Engineer: The target is a U2A'/phosphoprotein 32 family A C-terminal domain-containing protein from Percomorphaceae: MVKLSAELIEQAAQYTNPVRDRELDLRGYKIPVLENLGATLDQFDTIDFSDNEVRKLDGFPLLKRLKTLLMNNNRICRMGENLERSLPSLSELVLTNNNIQELGDLDPLASVKTLTLLSLLRNPVTNKKHYRLYVINKIPQIRVLDFQKVKLKIYSWSSTTD

The starting design is a 65-residue minibinder: MDLIEKAERFLKKVESGKITDPEAQRELLQIVRVFFKVEFRKMSDEEKEKFLEIIEKLEKIIEKN

Modelled complex:
Amino acid sequence: MVKLSAELIEQAAQYTNPVRDRELDLRGYKIPVLENLGATLDQFDTIDFSDNEVRKLDGFPLLKRLKTLLMNNNRICRMGENLERSLPSLSELVLTNNNIQELGDLDPLASVKTLTLLSLLRNPVTNKKHYRLYVINKIPQIRVLDFQKVKLKIYSWSSTTD
Amino acid sequence: MDLIEKAERFLKKVESGKITDPEAQRELLQIVRVFFKVEFRKMSDEEKEKFLEIIEKLEKIIEKN
């Protein structure tokens, strides 16, 4: 397991990605805990943490610029509270192939009002009864769930009849 | 399951007028951009160029709306 140190952040690849975002590439370091991200100096639109061993989506300082978190292939089972205070611009959160098990484990994301795209593909939670309806009602700001558009008119009508 | 093929299908739906709602068009663009952010390192140079062409075409359509 590798500590996410300021030195690692400085050594990791930093570039303008093909869609013109400033990106920090922290893939594949076996990182278990998010920490020390003040060392990014809030200079990135996207941070890619894919292929690590992170268990909790937490530990962020104030990162005003960060819009996209790629967290594919981690071990995330818990979200930190008050993520919106640390990540006020977070729009896209990709949690494909993680370990989120219960619908209620998603509740902290409800306060992230800037969040428009969420992927939970290949998490155990996707097998829960009424998964898609729960997420859309709990986190109504999402426009794309699991890379499919949210059909608000249909879900809104269904939610009204509850 | 070819990601480029999925992106091409989205572009064709927008170009043919099957999807005219500007919000829906922006949502499809976001899907394609995020796919690319996730996968570009696994793509050949040819695949990257093709994917970027799809993104640029979508962006132009949305800018004109």
């Amino acid at each position: 397991m590798v500590k996410l140190s300021a030195e690692l952040i400085e050594q990791a690849a930093q570039y303008t990605n093909p869609v013109r975002d400033r990106e920090l590439d922290l893939r594949g370091y076996k990182i278990p805990v998010l920490e020390n991200l003040g060392a990014t100096l809030d200079q990135f639109d996207t941070i890619d943490f894919s292929d690590n061993e992170v268990r909790k989506l937490d530990g962020f300082p104030l990162l005003k610029r960060l819009k996209t978190l790629l967290m594919n292939n981690n071990r995330i089972c818990r979200m930190g509270e008050n993520l919106e205070r640390s990540l006020p611009s977070l729009s896209e959160l990709v949690l494909t192939n993680n370990n989120i098990q219960e619908l209620g484990d998603l509740d902290p994301l409800a306060s992230v009002k800037t969040l428009t795209l969420l992927s939970l593909l290949r998490n155990p939670v996707t097998n829960k009864k009424h998964y898609r309806l729960y997420v859309i009602n709990k986190i109504p700001q999402i426009r794309v769930l699991d890379f499919q558009k949210v059909k608000l008119k249909i879900y809104s009508w269904s939610s009204t009849t509850d | 399951m070819d990601l480029i093929e999925k992106a091409e299908r989205f572009l064709k739906k927008v170009e043919s007028g099957k999807i005219t709602d500007p919000e829906a068009q922006r949502e499809l663009l976001q899907i394609v951009r995020v796919f690319f952010k996730v996968e570009f390192r696994k793509m050949s140079d040819e695949e990257k160029e093709k994917f970027l062409e799809i993104i640029e075409k979508l962006e132009k359509i949305i800018e004109k709306n």

Where do they meet?

Analyst: Mostly along the binder's second helix, which lies across the target's strands and neighbouring loops. The target offers a hydrophobic patch at Leu117, Val144 and Phe147, another at Pro18 and Val19, acidic groups at Asp21, Glu23, Asp25, Asp48 and Glu92, and a basic edge at Arg143 and Lys149. All structures here are modelled, so every effect on binding is a prediction rather than a measurement.

Engineer: Are Glu27Gln and Phe40Pro in the binder likely to reinforce the interaction?

Analyst: No, they likely undermine it. Gln27 trades a salt bridge with target Arg143 for backbone hydrogen bonds. Pro40 gives up the ring's packing against target Tyr15, Asn17 and Pro18, and binder Arg41 next door loses several polar contacts. Proline also distorts helices, making it my main suspect, though the mutations come together.

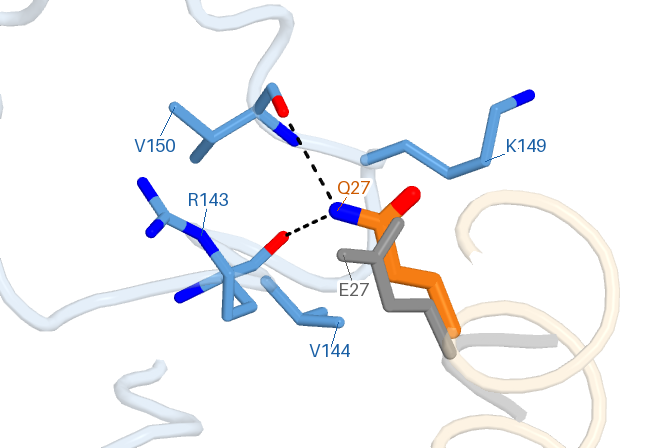
Glu27Gln beside target Arg143, Val144, Lys149 and Val150, with the old side chain gray, the new one orange and target residues blue. Here and below, any dashes link polar atoms that lie close in one sampled model; the description keeps to bonds found in a majority of the models.

Engineer: Would you label Val34Ile with Lys37Arg a gain, a loss or neutral?

Analyst: A large predicted loss. Binder Val34 rests on target Glu92, Leu117 and Phe147, while Lys37 bridges target Asp21 and Glu92 and hydrogen-bonds to Thr68. Both replacements are bulkier and may crowd a close fit, but the mutant has no reliable placement, so contacts cannot identify the cause.

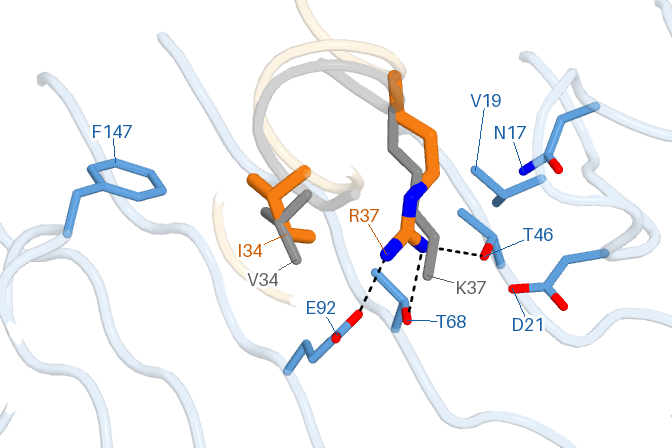
Lys37Arg and Val34Ile with target Asp21, Thr68, Glu92 and Phe147.

Engineer: How would Gln30Leu with Arg41Lys change the interaction?

Analyst: It is predicted to strengthen it. Leu30 drops the hydrogen bonds to target Glu92 and Thr116 but still packs against Glu92 and Leu117, where a nonpolar side chain may suit the hydrophobic patch. Lys41 keeps salt bridges with target Glu23 and Asp48, losing the one with Asp25 and the hydrogen bond to Tyr15. Binder Glu23 also picks up target Lys151. Either mutation could be responsible, and both carry forward.

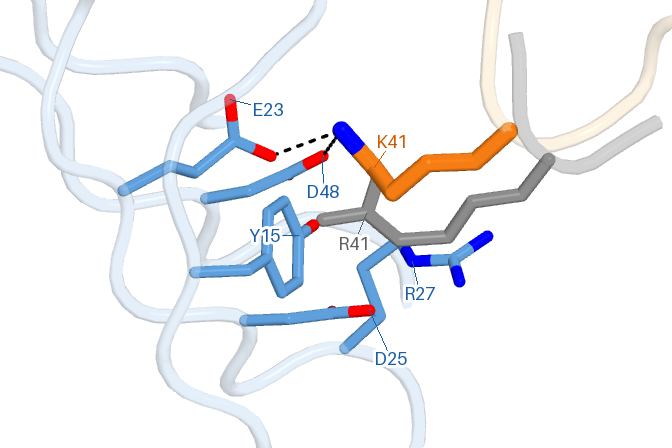
Arg41Lys among target Tyr15, Glu23, Asp25, Arg27 and Asp48.

Engineer: Does adding Phe35Gln and Leu52Val make binding worse than in the best design so far?

Analyst: No, it is predicted to be better. Gln35 lies against target Phe147 as the phenylalanine did, and position 52, in the third helix, only grazes target Pro18 before and after. The contacts don't explain the improvement. Both mutations stay, joining Leu30 and Lys41.

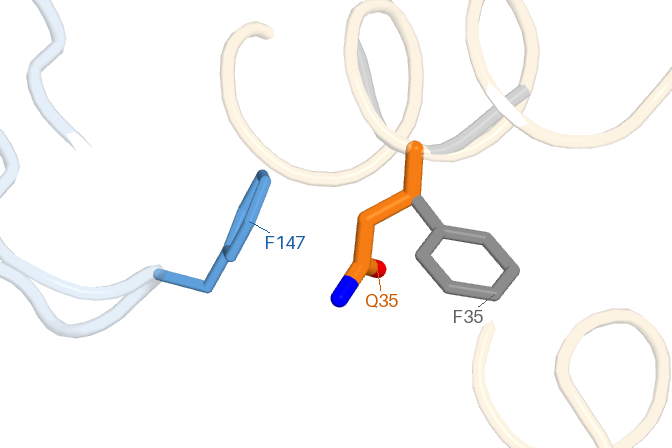
Phe35Gln next to target Phe147.

Engineer: Is Leu28Asp with Val38Ile deleterious to binding?

Analyst: No, it is predicted to be neutral. Asp28 adds a salt bridge to target Lys149, which leucine simply leaned on. The longer Ile38 packs against target Leu70 and Val94, which valine hardly reaches. Some packing by binder Ile31 and Lys41 slips, perhaps offsetting those additions. Neither mutation is kept.

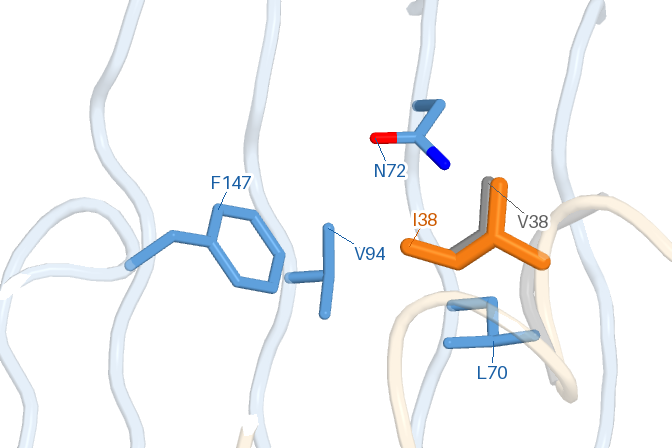
Val38Ile near target Leu70, Asn72, Val94 and Phe147.

Engineer: Is Leu28Asp likely to reinforce the interaction when paired with Val34Thr?

Analyst: No, it likely stays as it is. Asp28 again pairs with target Lys149. Threonine has roughly valine's shape, so Thr34 keeps the packing on target Leu117 and Phe147 while its hydroxyl bonds to Glu92. These polar contacts may only repay the cost of displacing water.

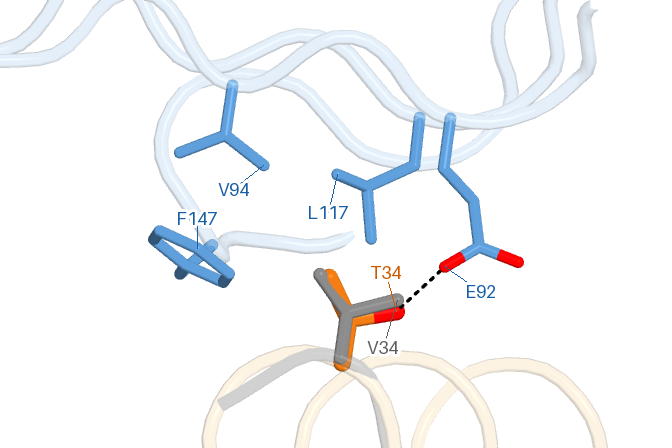
Val34Thr with target Glu92, Val94, Leu117 and Phe147.

Engineer: Gain, loss or neutral for Val34Thr with Phe40Tyr?

Analyst: Neutral, by prediction. Thr34 bonds to target Glu92 as before. Tyr40 preserves the ring's packing against target Asn17, Pro18 and Glu23 and adds hydrogen bonds to Tyr15 and Glu23. The site seems to accommodate the hydroxyl without rewarding it.

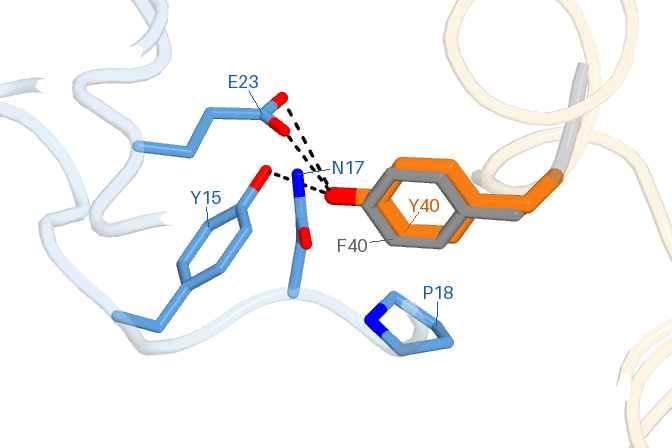
Phe40Tyr with target Tyr15, Asn17, Pro18 and Glu23.

Engineer: How would Phe36Trp with Lys41Gln change the interaction?

Analyst: It is expected to weaken it greatly. Binder Phe36 covers target Pro18 and Val19, whereas the larger tryptophan holds only Pro18. Uncharged Gln41 hydrogen-bonds to target Tyr15 and Arg27 but forfeits the salt bridges with Glu23 and Asp48. Leaving that acidic cluster without a positive partner is plausibly costly, though the ring change may share the blame.

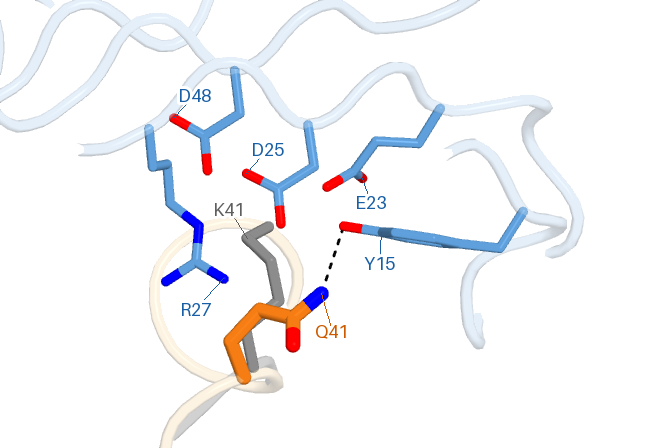
Lys41Gln among target Tyr15, Glu23, Asp25, Arg27 and Asp48.

Engineer: Is a mutant with Arg33Lys and Val34Thr worse than the best design so far?

Analyst: No, their predicted binding is comparable. Lys33 settles against target Val19, which the arginine only brushes, and Thr34 repeats its hydrogen bond to target Glu92. Charge at 33 and shape at 34 are conserved, which may be why little changes.

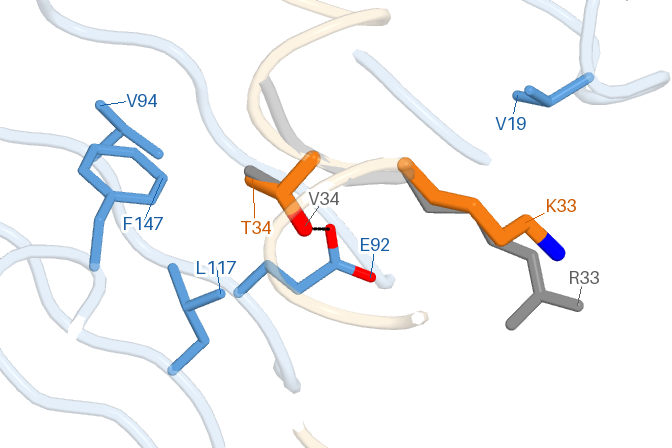
Val34Thr and Arg33Lys with target Val19, Glu92, Leu117 and Phe147.

Engineer: Is combining Val34Thr and Val38Ile deleterious?

Analyst: No, the prediction is neutral. Thr34 bonds to target Glu92 and Ile38 reaches target Leu70 and Val94, while binder Lys41 loses some packing on target Asp48. There appears to be room for an extra methyl group at 38, but filling it brings no evident benefit.

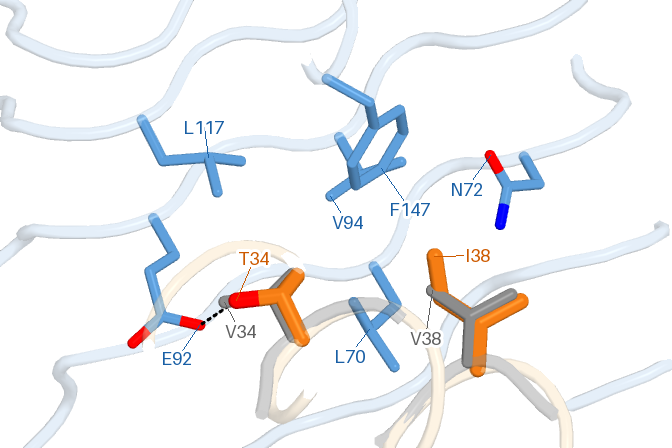
Val34Thr and Val38Ile with target Leu70, Glu92, Val94, Leu117 and Phe147.

Engineer: Are Phe36Arg and Glu56Leu likely to reinforce the interaction?

Analyst: No, they likely undermine it severely. Binder Glu56, in the third helix, scarcely meets target Arg20, while Phe36 shields target Pro18 and Val19. Putting a charge on that nonpolar surface seems the likelier problem. The mutant's position on the target is too uncertain to read new contacts.

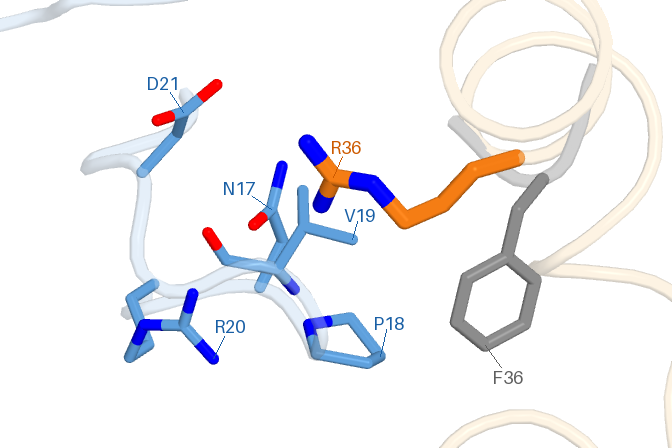
Phe36Arg, laid onto the earlier design's pose, beside target Asn17, Pro18, Val19, Arg20 and Asp21.

Engineer: How do you label Glu27Tyr with Leu28Asp?

Analyst: Predicted neutral. In the best design so far, Glu27 lies against target Arg143 and Lys149 without a salt bridge. Tyr27 keeps both contacts and adds target Val144, while Asp28 pairs with Lys149. Position 27 seems not to need a negative charge.

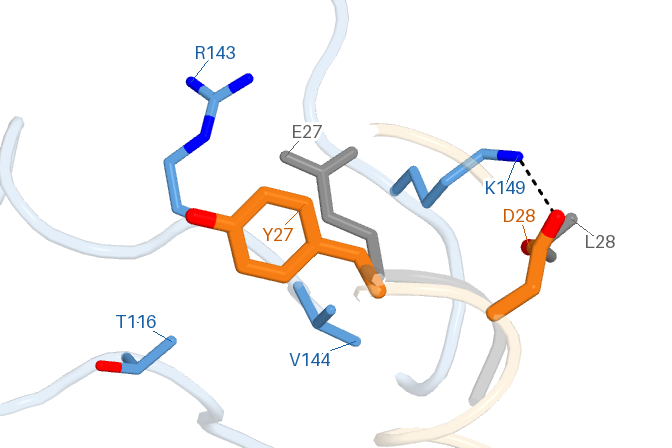
Glu27Tyr and Leu28Asp with target Thr116, Arg143, Val144 and Lys149.

Engineer: What would Phe40Tyr with Glu49Lys do to the interaction?

Analyst: It likely wouldn't change it. Tyr40 again hydrogen-bonds to target Tyr15 and Glu23. Position 49, in the third helix, makes no lasting contact with the target as either residue, so reversing its charge probably matters little.

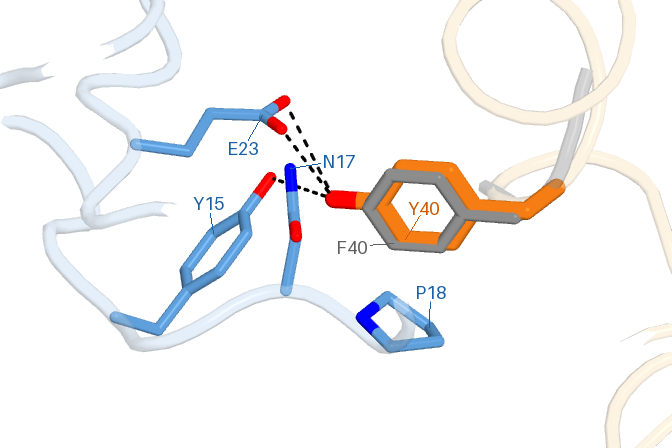
Phe40Tyr beside target Tyr15, Asn17, Pro18 and Glu23.

Engineer: Is the mutant with Glu27Asp and Ile31Lys worse at binding than the best design so far?

Analyst: No, they are comparable in the predictions. Asp27 forms a salt bridge with target Arg143. Lys31 loses isoleucine's contact with target Gln148 but still packs on Val144 and Phe147, and hydrogen-bonds to the Phe147 backbone. Its long carbon chain can apparently stand in for a hydrophobic residue here.

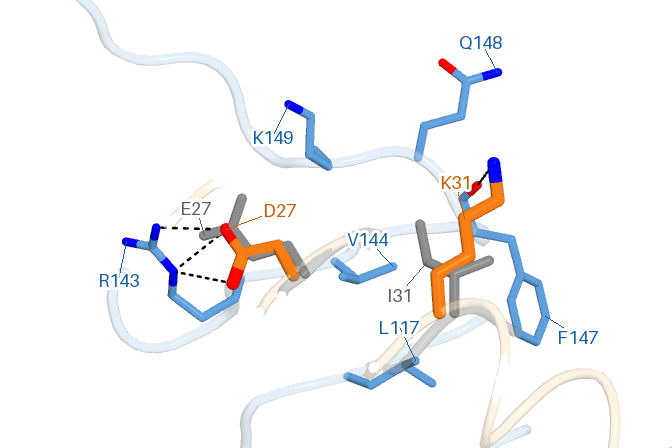
Ile31Lys and Glu27Asp with target Arg143, Val144, Phe147, Gln148 and Lys149.

Engineer: Is Glu27Asp deleterious alongside Phe40Tyr?

Analyst: No, the pair is expected to be neutral. Asp27 bridges to target Arg143, and Tyr40 makes its hydrogen bonds to target Tyr15 and Glu23. Binder Arg26 also comes close to target Arg143, and that repulsion might cancel some benefit.

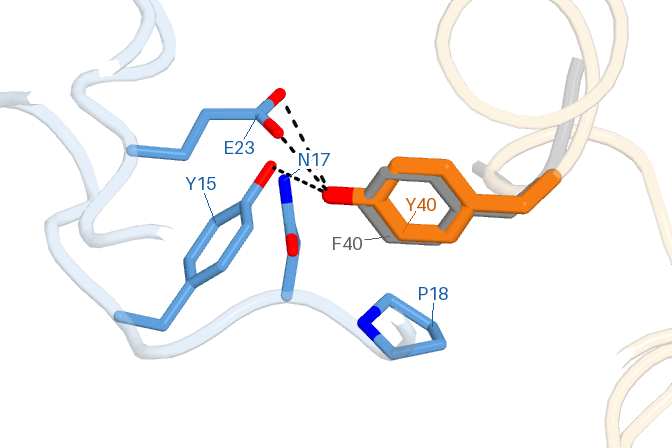
Phe40Tyr against target Tyr15, Asn17, Pro18 and Glu23.

Engineer: Are Ile55Asn and Glu59Asp likely to reinforce the interaction?

Analyst: No, they likely leave it unchanged. Both sit in the third helix. Position 55 only skims target Val19 either way, and the shorter Asp59 loses glutamate's salt bridge with target Arg20. That peripheral pairing seems dispensable.

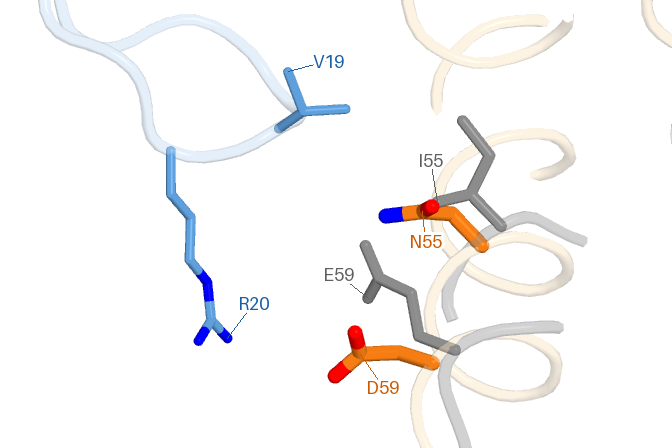
Ile55Asn and Glu59Asp near target Val19 and Arg20.

Engineer: Gain, loss or neutral for Ile31Trp with Lys41Tyr?

Analyst: A predicted loss. Trp31 packs on target Phe147 and bonds to its backbone, but gives up isoleucine's contacts with Val144 and Gln148. Tyr41 rests on target Arg27 and cannot replace the salt bridges with Glu23 and Asp48. As with Gln41, losing the positive charge is a plausible cause, though the bulky tryptophan may contribute.

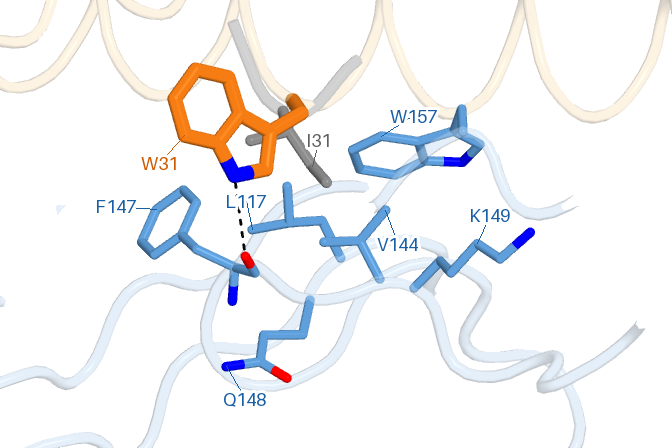
Ile31Trp with target Leu117, Val144, Phe147, Gln148 and Lys149.

Engineer: Which design comes out best overall?

Analyst: The one carrying Gln30Leu, Phe35Gln, Arg41Lys and Leu52Val. Its interface is modelled with confidence, and it is predicted to bind better than the starting design: MDLIEKAERFLKKVESGKITDPEAQRELLLIVRVQFKVEFKKMSDEEKEKFVEIIEKLEKIIEKN

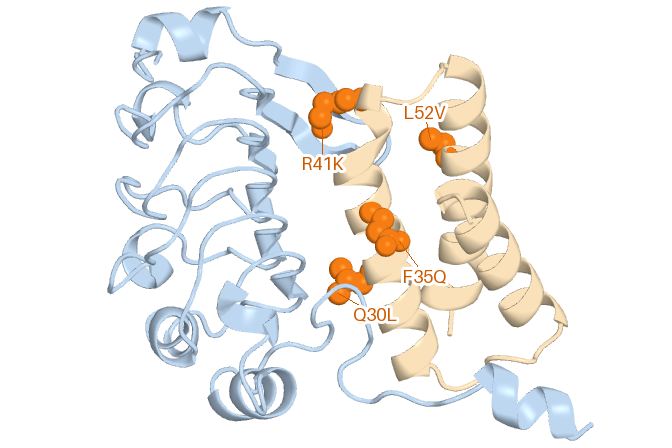
The whole final complex, with the target pale blue, the binder pale orange and side chains that differ from the start as orange spheres.

Engineer: So what does this target want from a binder?

Analyst: The predictions favor a helix that covers both hydrophobic patches and supplies positive charge to the acidic groups. Binder Leu30, Ile31 and Val34 cover the patch around target Leu117 and Phe147, with Gln35 alongside; lysine is tolerated at 31 and similarly sized threonine at 34. Phenylalanine at 36 suits target Pro18 and Val19, and position 40 takes phenylalanine or tyrosine. Lys37 pairs with target Asp21 and Glu92, and Lys41 with target Glu23 and Asp48.

The predictions disfavor mutants with an uncharged residue at 41, proline at 40, tryptophan or arginine at 36, tryptophan at 31, or Ile34 together with Arg37, although each comes from a paired change. Binder positions 27, 28, 33 and 38 and the sampled third-helix sites look more forgiving. Extra hydrogen bonds and peripheral salt bridges bring little predicted benefit, so preserving the central packing and the two lysines comes first.